# Tuning a nanobody against a Variovorax DUF2845 protein

The target is a DUF2845 domain-containing protein from Variovorax.

Target sequence: MNRLAPAFALLCLFFLDPLRAATLETRSYTVEITPMCGERVTDCEQFAYAGTHNRNGSRINLVGKPGQRPCPVGNAPCDPTGWQFYDGNATSYFVGQDGWLIVTQGKKTVLRERGNWRN

Starting nanobody, numbered sequentially along the chain like the target: QVQLQESGGGLVQPGGSLRLSCAASGFTISSSTMSWVRQAPGEGREWVSSISPRLGAIWYADSVKGRFTIARDNVKNTLYLLMDSLKSDDTAVYYCAKGRGFSSPSGFYYWGQGTQVTVSS

In silico complex, binder last:
Amino acid sequence: MNRLAPAFALLCLFFLDPLRAATLETRSYTVEITPMCGERVTDCEQFAYAGTHNRNGSRINLVGKPGQRPCPVGNAPCDPTGWQFYDGNATSYFVGQDGWLIVTQGKKTVLRERGNWRN
Amino acid sequence: QVQLQESGGGLVQPGGSLRLSCAASGFTISSSTMSWVRQAPGEGREWVSSISPRLGAIWYADSVKGRFTIARDNVKNTLYLLMDSLKSDDTAVYYCAKGRGFSSPSGFYYWGQGTQVTVSS
Repeated sequence: MNRLAPAFALLCLFFLDPLRAATLETRSYTVEITPMCGERVTDCEQFAYAGTHNRNGSRINLVGKPGQRPCPVGNAPCDPTGWQFYDGNATSYFVGQDGWLIVTQGKKTVLRERGNWRN
Repeated sequence: QVQLQESGGGLVQPGGSLRLSCAASGFTISSSTMSWVRQAPGEGREWVSSISPRLGAIWYADSVKGRFTIARDNVKNTLYLLMDSLKSDDTAVYYCAKGRGFSSPSGFYYWGQGTQVTVSS
């Protein structure tokens, strides 16, 4: 029925999530990252960020790309790789492969939490 | 047990090309993040590139982006670094690493013996 098809179509699009998404769970947030490129693209430069605050349920959806964070040269452990997202309010969201979620507003870090990848 | 063996280094002129290989055993490379890291004489280690099973993502250091290509062959269980437009600044020992690269305080986890790349005119 046409009345239900748009809602079910939207749910079906979100249901592709478990096959092509990665989820990072931190103390404060659950973050889901999904490539926005087709399955055959090997160097995708467009990723979706869906963040949910664990306690109050507030959500934010962003588009970003693979990025790096600064790592000092030397023996100190640092994984520079991750995904970089920006909202329209000078707020930066970096999601590290090492499980760090880093949120910066302007030049001030307002969140730095280590979480666990579910997948 | 995990083992990584790099090969394919050598002496090359500026502008030249090389392909590095990293044969892996004891695990399936498609299930882990794999990285290339290099160390020039008298310098600390410099991350070069990573490829992840998570979302099929690939990363390059700014110094090599557009010139180097990371790839893997899951049938041969082998990681590659295709290096084009080589410069003298690319002279280093190149290491293949399993995992997230720099996740240990000591900076050591599974990595190979390295392969020397020398770019000299």

Every complex described here is a computed model, and every binding outcome is a prediction drawn from it rather than a measurement.

## 1. Position 106

What happens when the binder's CDR3 loop changes from S to Y at position 106?

Prediction: Computed binding drops sharply. The serine only grazes target N75, and with tyrosine the model finds no reliable arrangement of the complex. The ring may be hard to accommodate, but there are no new contacts to confirm that. The starting design remains the reference, the best design so far.

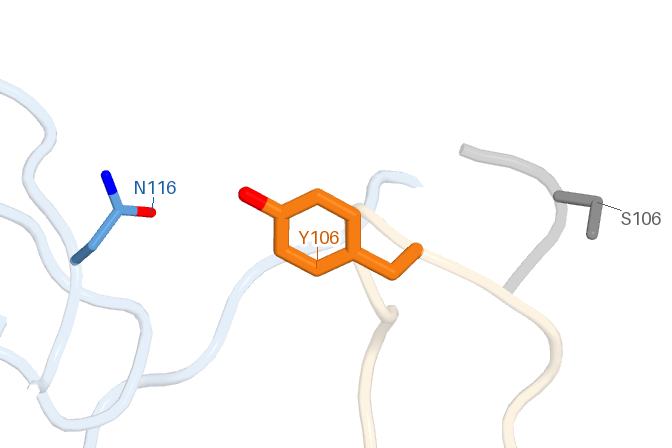
S to Y at position 106 near target N116, with the variant laid onto the earlier pose; old side chains are gray, new ones orange and target residues blue. In every panel, a dashed line is a polar contact in that particular model; the description keeps to bonds found in a majority of the models.

## 2. Position 50

How does the binder respond to S to V at position 50, in CDR2?

Prediction: The variant is far less likely to bind, by the model. Binder S50 lightly touches target T81, while the valine variant cannot be placed with confidence. Perhaps this spot needs a small or polar side chain, which branched, hydrophobic valine does not supply.

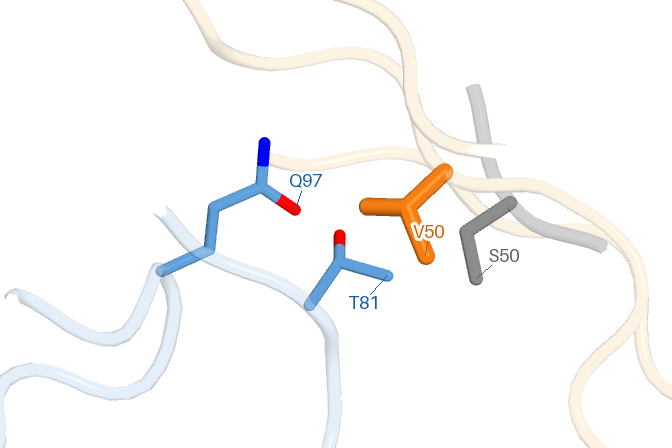
S to V at position 50, with target T81 and Q97.

## 3. Position 56

What does one added methyl group do, through G to A at position 56 in CDR2?

Prediction: Computed binding goes up, and this variant becomes the reference. Glycine and alanine both just brush target T42, but nearby binder I58 now rests against target D43. Alanine restricts the backbone more than glycine, so the benefit may come from steadying the loop.

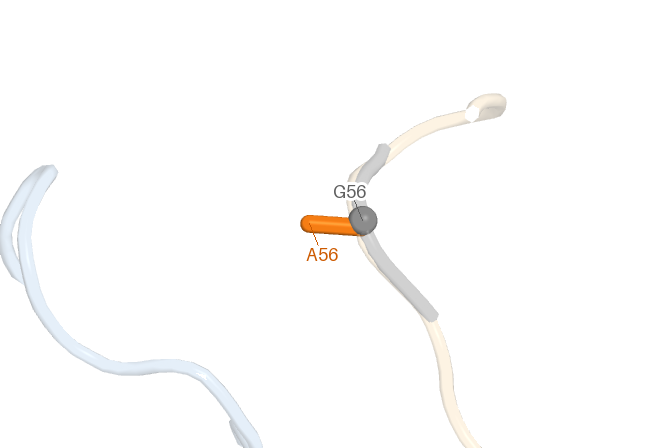
G to A at position 56, with no target residue close enough to be drawn.

## 4. Positions 54, 100 and 103

What follows from R to K at position 54 in CDR2, together with R to K at position 100 and S to Y at position 103 in CDR3?

Prediction: Computed binding goes down, so the reference stays. Binder R54 lies against target A22, W83 and W117 and hydrogen-bonds to Q97 and the N119 backbone, whereas lysine only skims target R20. Position 100 loses its faint contacts. Position 103 leaves target C78 to pack against W117 and N119 and bond to the latter's backbone.

As the pose shifts, binder A56 gains contacts with target T42 and C44, and binder S52 loses its bond to target Q97. Lysine keeps arginine's charge but lacks its flat, multiply bonding tip, which may matter, although no single mutation can be blamed.

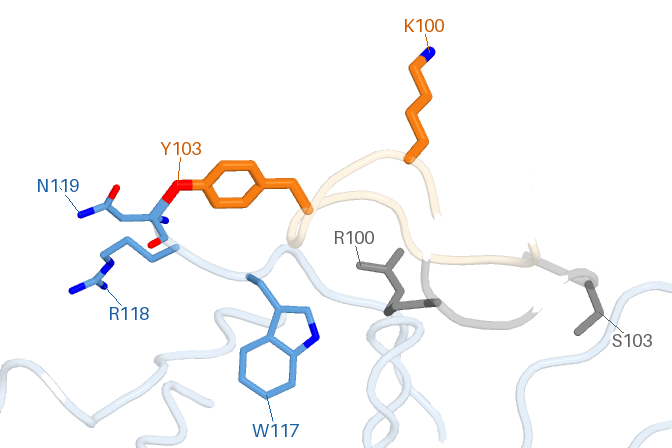
S to Y at position 103 and R to K at position 100 near target W117, R118 and N119, with the old binder laid onto the new pose.

## 5. Positions 52, 53 and 103

What about S to N at position 52 and P to S at position 53 in CDR2, plus S to G at position 103 in CDR3?

Prediction: The model makes this variant far more likely to bind, and all three mutations enter the reference. Binder N52 keeps the hydrogen bond to target Q97, and position 53 still has no lasting contact. Binder G103 gives up serine's hold on target C78 and lightly touches Q97 and W117.

The binder repositions: its T33 packs against and bonds to target Q97, and its R54 bonds to the target A21 backbone while losing packing on A22 and W117. Binder L55 leaves target I33. Freer loops may permit a better fit, but the credit belongs to the combination.

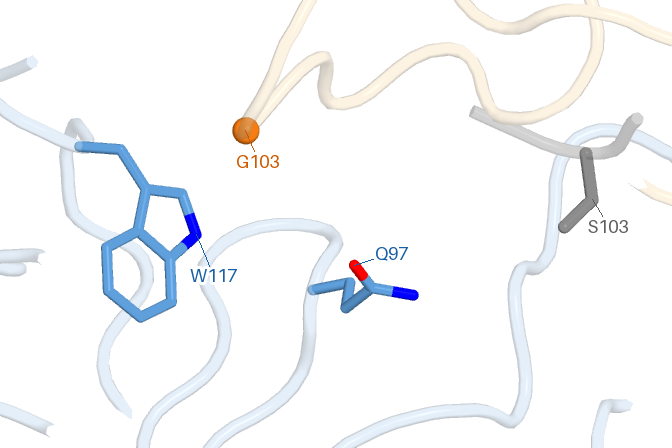
S to G at position 103 near target Q97 and W117, with the old binder laid onto the new pose.

## 6. Positions 56, 106 and 107

How does the binder fare with A to F at position 56 in CDR2, and S to V at position 106 and G to F at position 107 in CDR3?

Prediction: Computed binding falls. Binder F56 keeps alanine's packing on target T42 and its backbone bond with C44, and also reaches R20. Binder S106 and G107 both graze target P77; afterward, position 106 grazes D79 and position 107 has no stable partner. The added hydrophobic bulk in CDR3 seems to find little to cover, though the individual effects are unresolved.

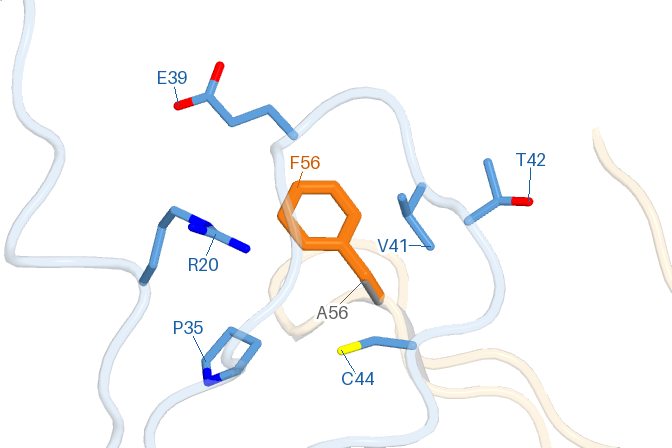
A to F at position 56, with target residues including R20, T42 and C44.

## 7. Position 102

What is the effect of F to M at position 102, in CDR3?

Prediction: Binding becomes more likely in the model, and M102 is carried forward. The phenylalanine lies against target A22, W83, W117 and N119, and methionine retains only W117. Binder A57 also loses target W83. However, binder R45 gains packing on target P77, and binder F108 on P77 and C78. A flexible side chain may let other parts of the binder settle closer.

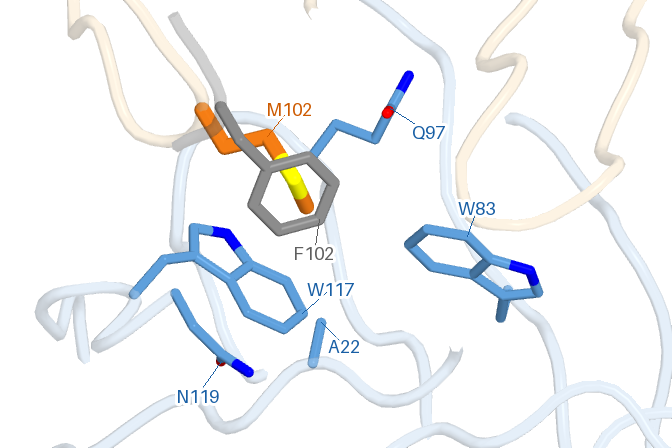
F to M at position 102, with target A22, W83, Q97, W117 and N119.

## 8. Positions 55, 56 and 58

What if CDR2 takes L to Q at position 55, A to F at position 56 and I to R at position 58?

Prediction: Computed binding falls steeply. Binder L55 covers target R20, A21, A22 and W83; glutamine keeps the W83 packing and bonds to the R20 backbone. Position 56 trades target T42 for R20 and E39, and position 58 moves from target D43 to T42. Binder R54 loses its bond to target A21, and binder F108 leaves target C78. Losing leucine's hydrophobic fit is one plausible cause among several.

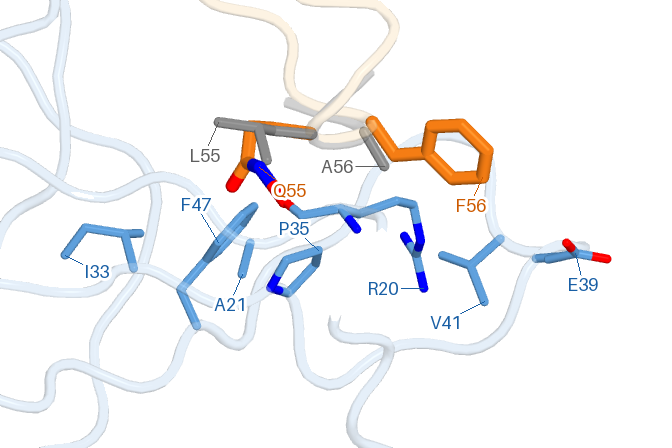
L to Q at position 55 and A to F at position 56, with target residues including R20, A21 and E39.

## 9. Position 52

Where does N to T at position 52, in CDR2, leave the binder?

Prediction: It is much less likely to bind, by the model. Threonine still hydrogen-bonds to target Q97, and binder L55 gains target P35, but binder R45 and F108 lose their packing in the target's P77–C78 stretch. Threonine branches close to the backbone, which may alter how the whole binder sits.

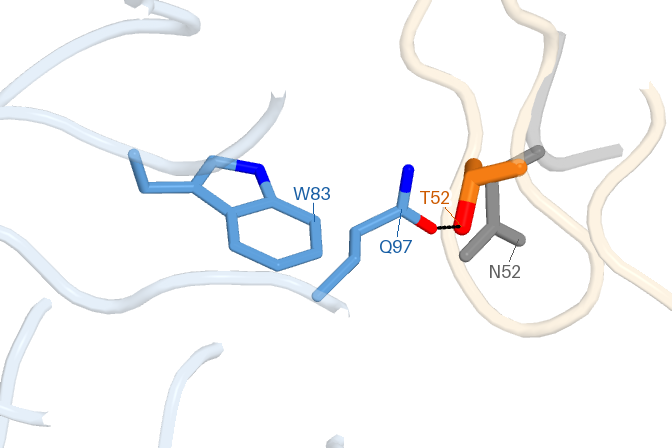
N to T at position 52, with target W83 and Q97.

## 10. Position 59

What comes of exchanging aromatic rings in CDR2, with W to Y at position 59?

Prediction: There is a large drop in computed binding. The tryptophan spreads across target P66, G67, T81, G82, W83 and Q97, with hydrogen bonds to the G67 and G82 backbones. Tyrosine yields no dependable pose, probably because its smaller ring cannot reproduce that fit.

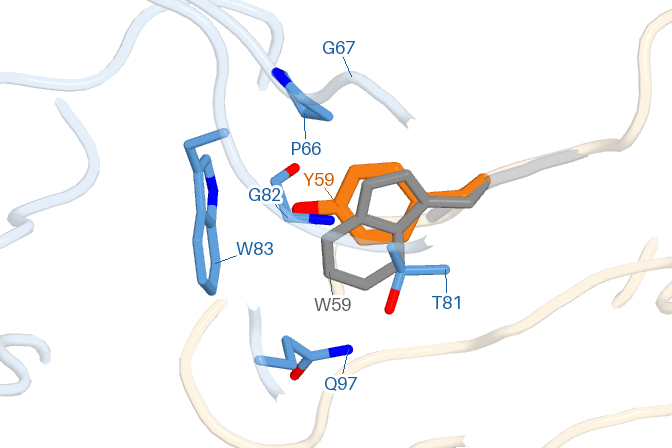
W to Y at position 59 among target P66, G67, T81, G82, W83 and Q97, with the variant laid onto the earlier pose.

## 11. Position 56

How does a positive charge play out in CDR2, with A to K at position 56?

Prediction: Computed binding goes down. The backbone bond with target C44 survives, and lysine adds bonds to the backbones of target G38, E39 and V41. Yet its packing moves from target T42 to R20, bringing two positive charges together. Binder R45 loses target P77, and binder F108 loses target C78 and D79. Repulsion and lost packing may outweigh the added bonds.

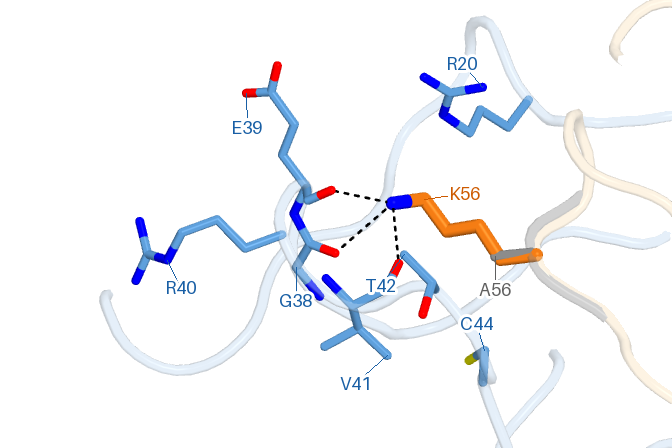
A to K at position 56, with target residues including R20, G38, E39 and V41.

## 12. Positions 102, 103 and 108

What happens to CDR3 with M to P at position 102, G to T at position 103 and F to V at position 108?

Prediction: The model rates binding as less likely. Position 102 moves from target W117 to N119. Binder T103 meets W117 instead, but lacks glycine's backbone bond with target Q97. Valine keeps none of binder F108's packing on target P77, C78 and D79, and binder R45 also leaves P77. Any of these changes could contribute.

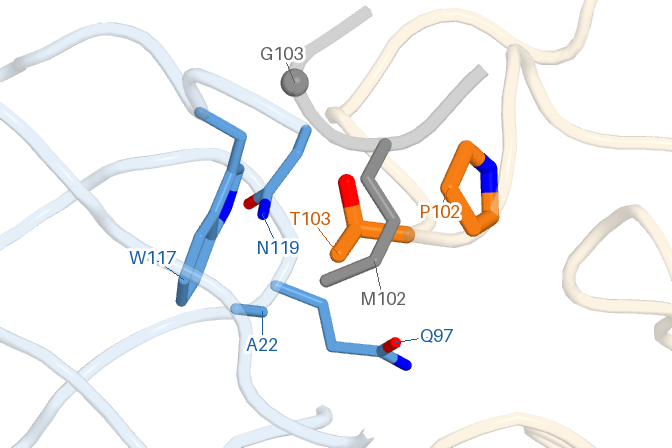
M to P at position 102 and G to T at position 103 near target A22, Q97, W117 and N119, with the old binder laid onto the new pose.

## 13. Position 52

What does a hydrophobic side chain do in CDR2, with N to I at position 52?

Prediction: Computed binding goes down by a wide margin. Isoleucine presses against target W83 and Q97 but cannot make asparagine's hydrogen bond, and binder F108 loses target P77 and C78. Since threonine keeps the bond and also fares poorly, the branched shape they share may be the common problem.

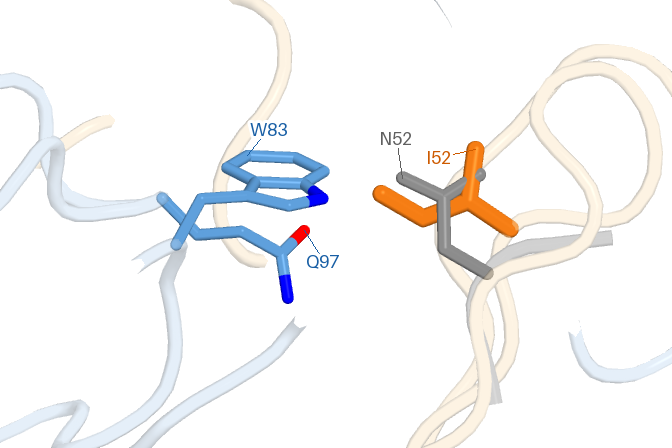
N to I at position 52, with target W83 and Q97.

## 14. Position 58

How does I to T at position 58, in CDR2, compare with the reference?

Prediction: This variant is less likely to bind, by the model. Threonine keeps the packing on target D43 and adds a hydrogen bond to it, but binder R45 and F108 lose packing at target P77–C78. The local gain apparently does not repay the distant loss.

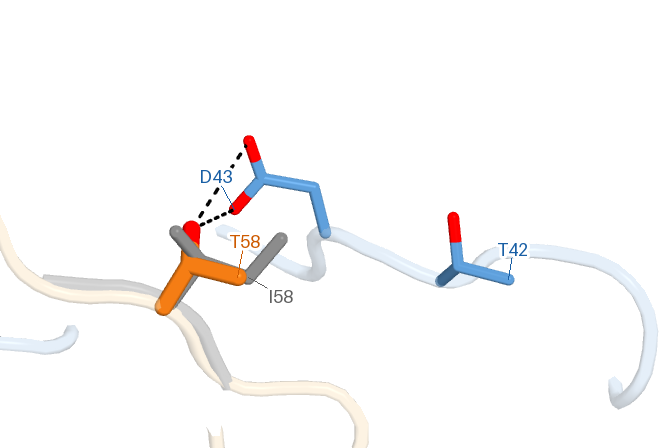
I to T at position 58, with target T42 and D43.

## 15. Position 106

What does S to Y at position 106 do in the current reference's CDR3?

Prediction: Computed binding declines. Serine brushes target P77, while tyrosine finds no lasting partner. Binder A57 regains target W83, but binder R45 and F108 come away from target P77–C78. The bulky ring may disturb its loop without offering anything itself.

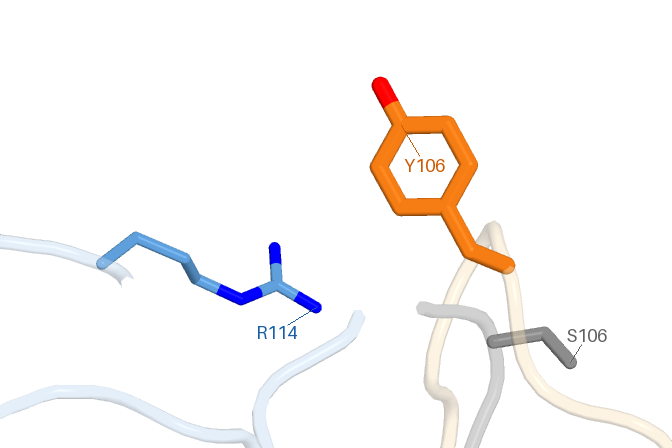
S to Y at position 106 near target R114, with the old binder laid onto the new pose.

## 16. Position 54

What results from R to Q at position 54, in CDR2?

Prediction: The modelled chance of binding goes down. Arginine bonds to the backbones of target A21 and N119, whereas glutamine merely grazes L19. Binder A57 gains target W83, and binder R45 loses target P77. Like lysine earlier, glutamine seems unable to replace arginine's reach and bonding geometry.

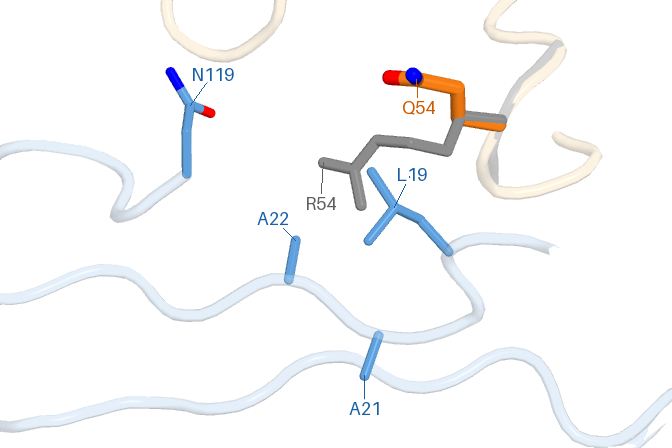
R to Q at position 54, with target L19, A21, A22 and N119.

## What this target wants from a binder

The best design is variant 7, which is predicted to be far more likely to bind than the start and has a confidently modelled interface. It carries S to N at position 52, P to S at 53, G to A at 56, F to M at 102 and S to G at 103.

Final sequence: QVQLQESGGGLVQPGGSLRLSCAASGFTISSSTMSWVRQAPGEGREWVSSINSRLAAIWYADSVKGRFTIARDNVKNTLYLLMDSLKSDDTAVYYCAKGRGMGSPSGFYYWGQGTQVTVSS

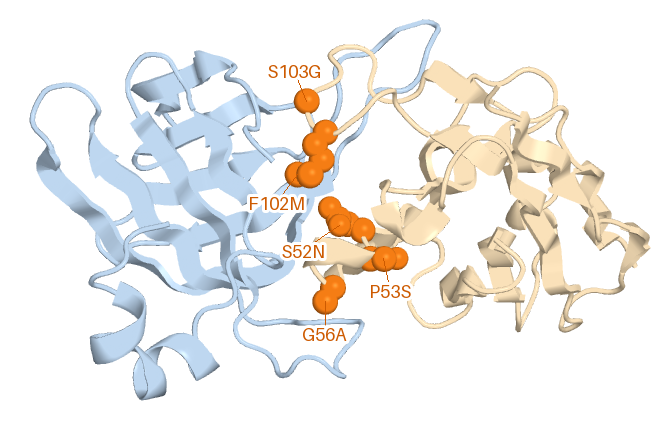
The final complex, with the target pale blue, the binder pale orange and side chains that differ from the start as orange spheres.

The predictions favor an interface built on CDR2. Tryptophan at 59 covers the target patch around G67, G82 and W83, arginine at 54 bridges the target's A21 and N119 backbones, and asparagine at 52 joins binder T33 in bonding to target Q97. Alanine suits position 56, beside target T42 and C44, and isoleucine suits 58, against target D43. Leucine at 55 supplies hydrophobic packing, though it is never tested alone.

In CDR3, the model favors flexible methionine at 102 against target W117. Glycine at 103 and phenylalanine at 108 also appear useful, on evidence from combined mutations. Binder F108 and framework R45 hold the target loop around P77, and many poorer variants loosen that grip.

The predictions argue against valine at 50, side chains branched near the backbone at 52, lysine at 56, and tyrosine at 59 or 106. They also caution against adding a local hydrogen bond at the cost of packing elsewhere.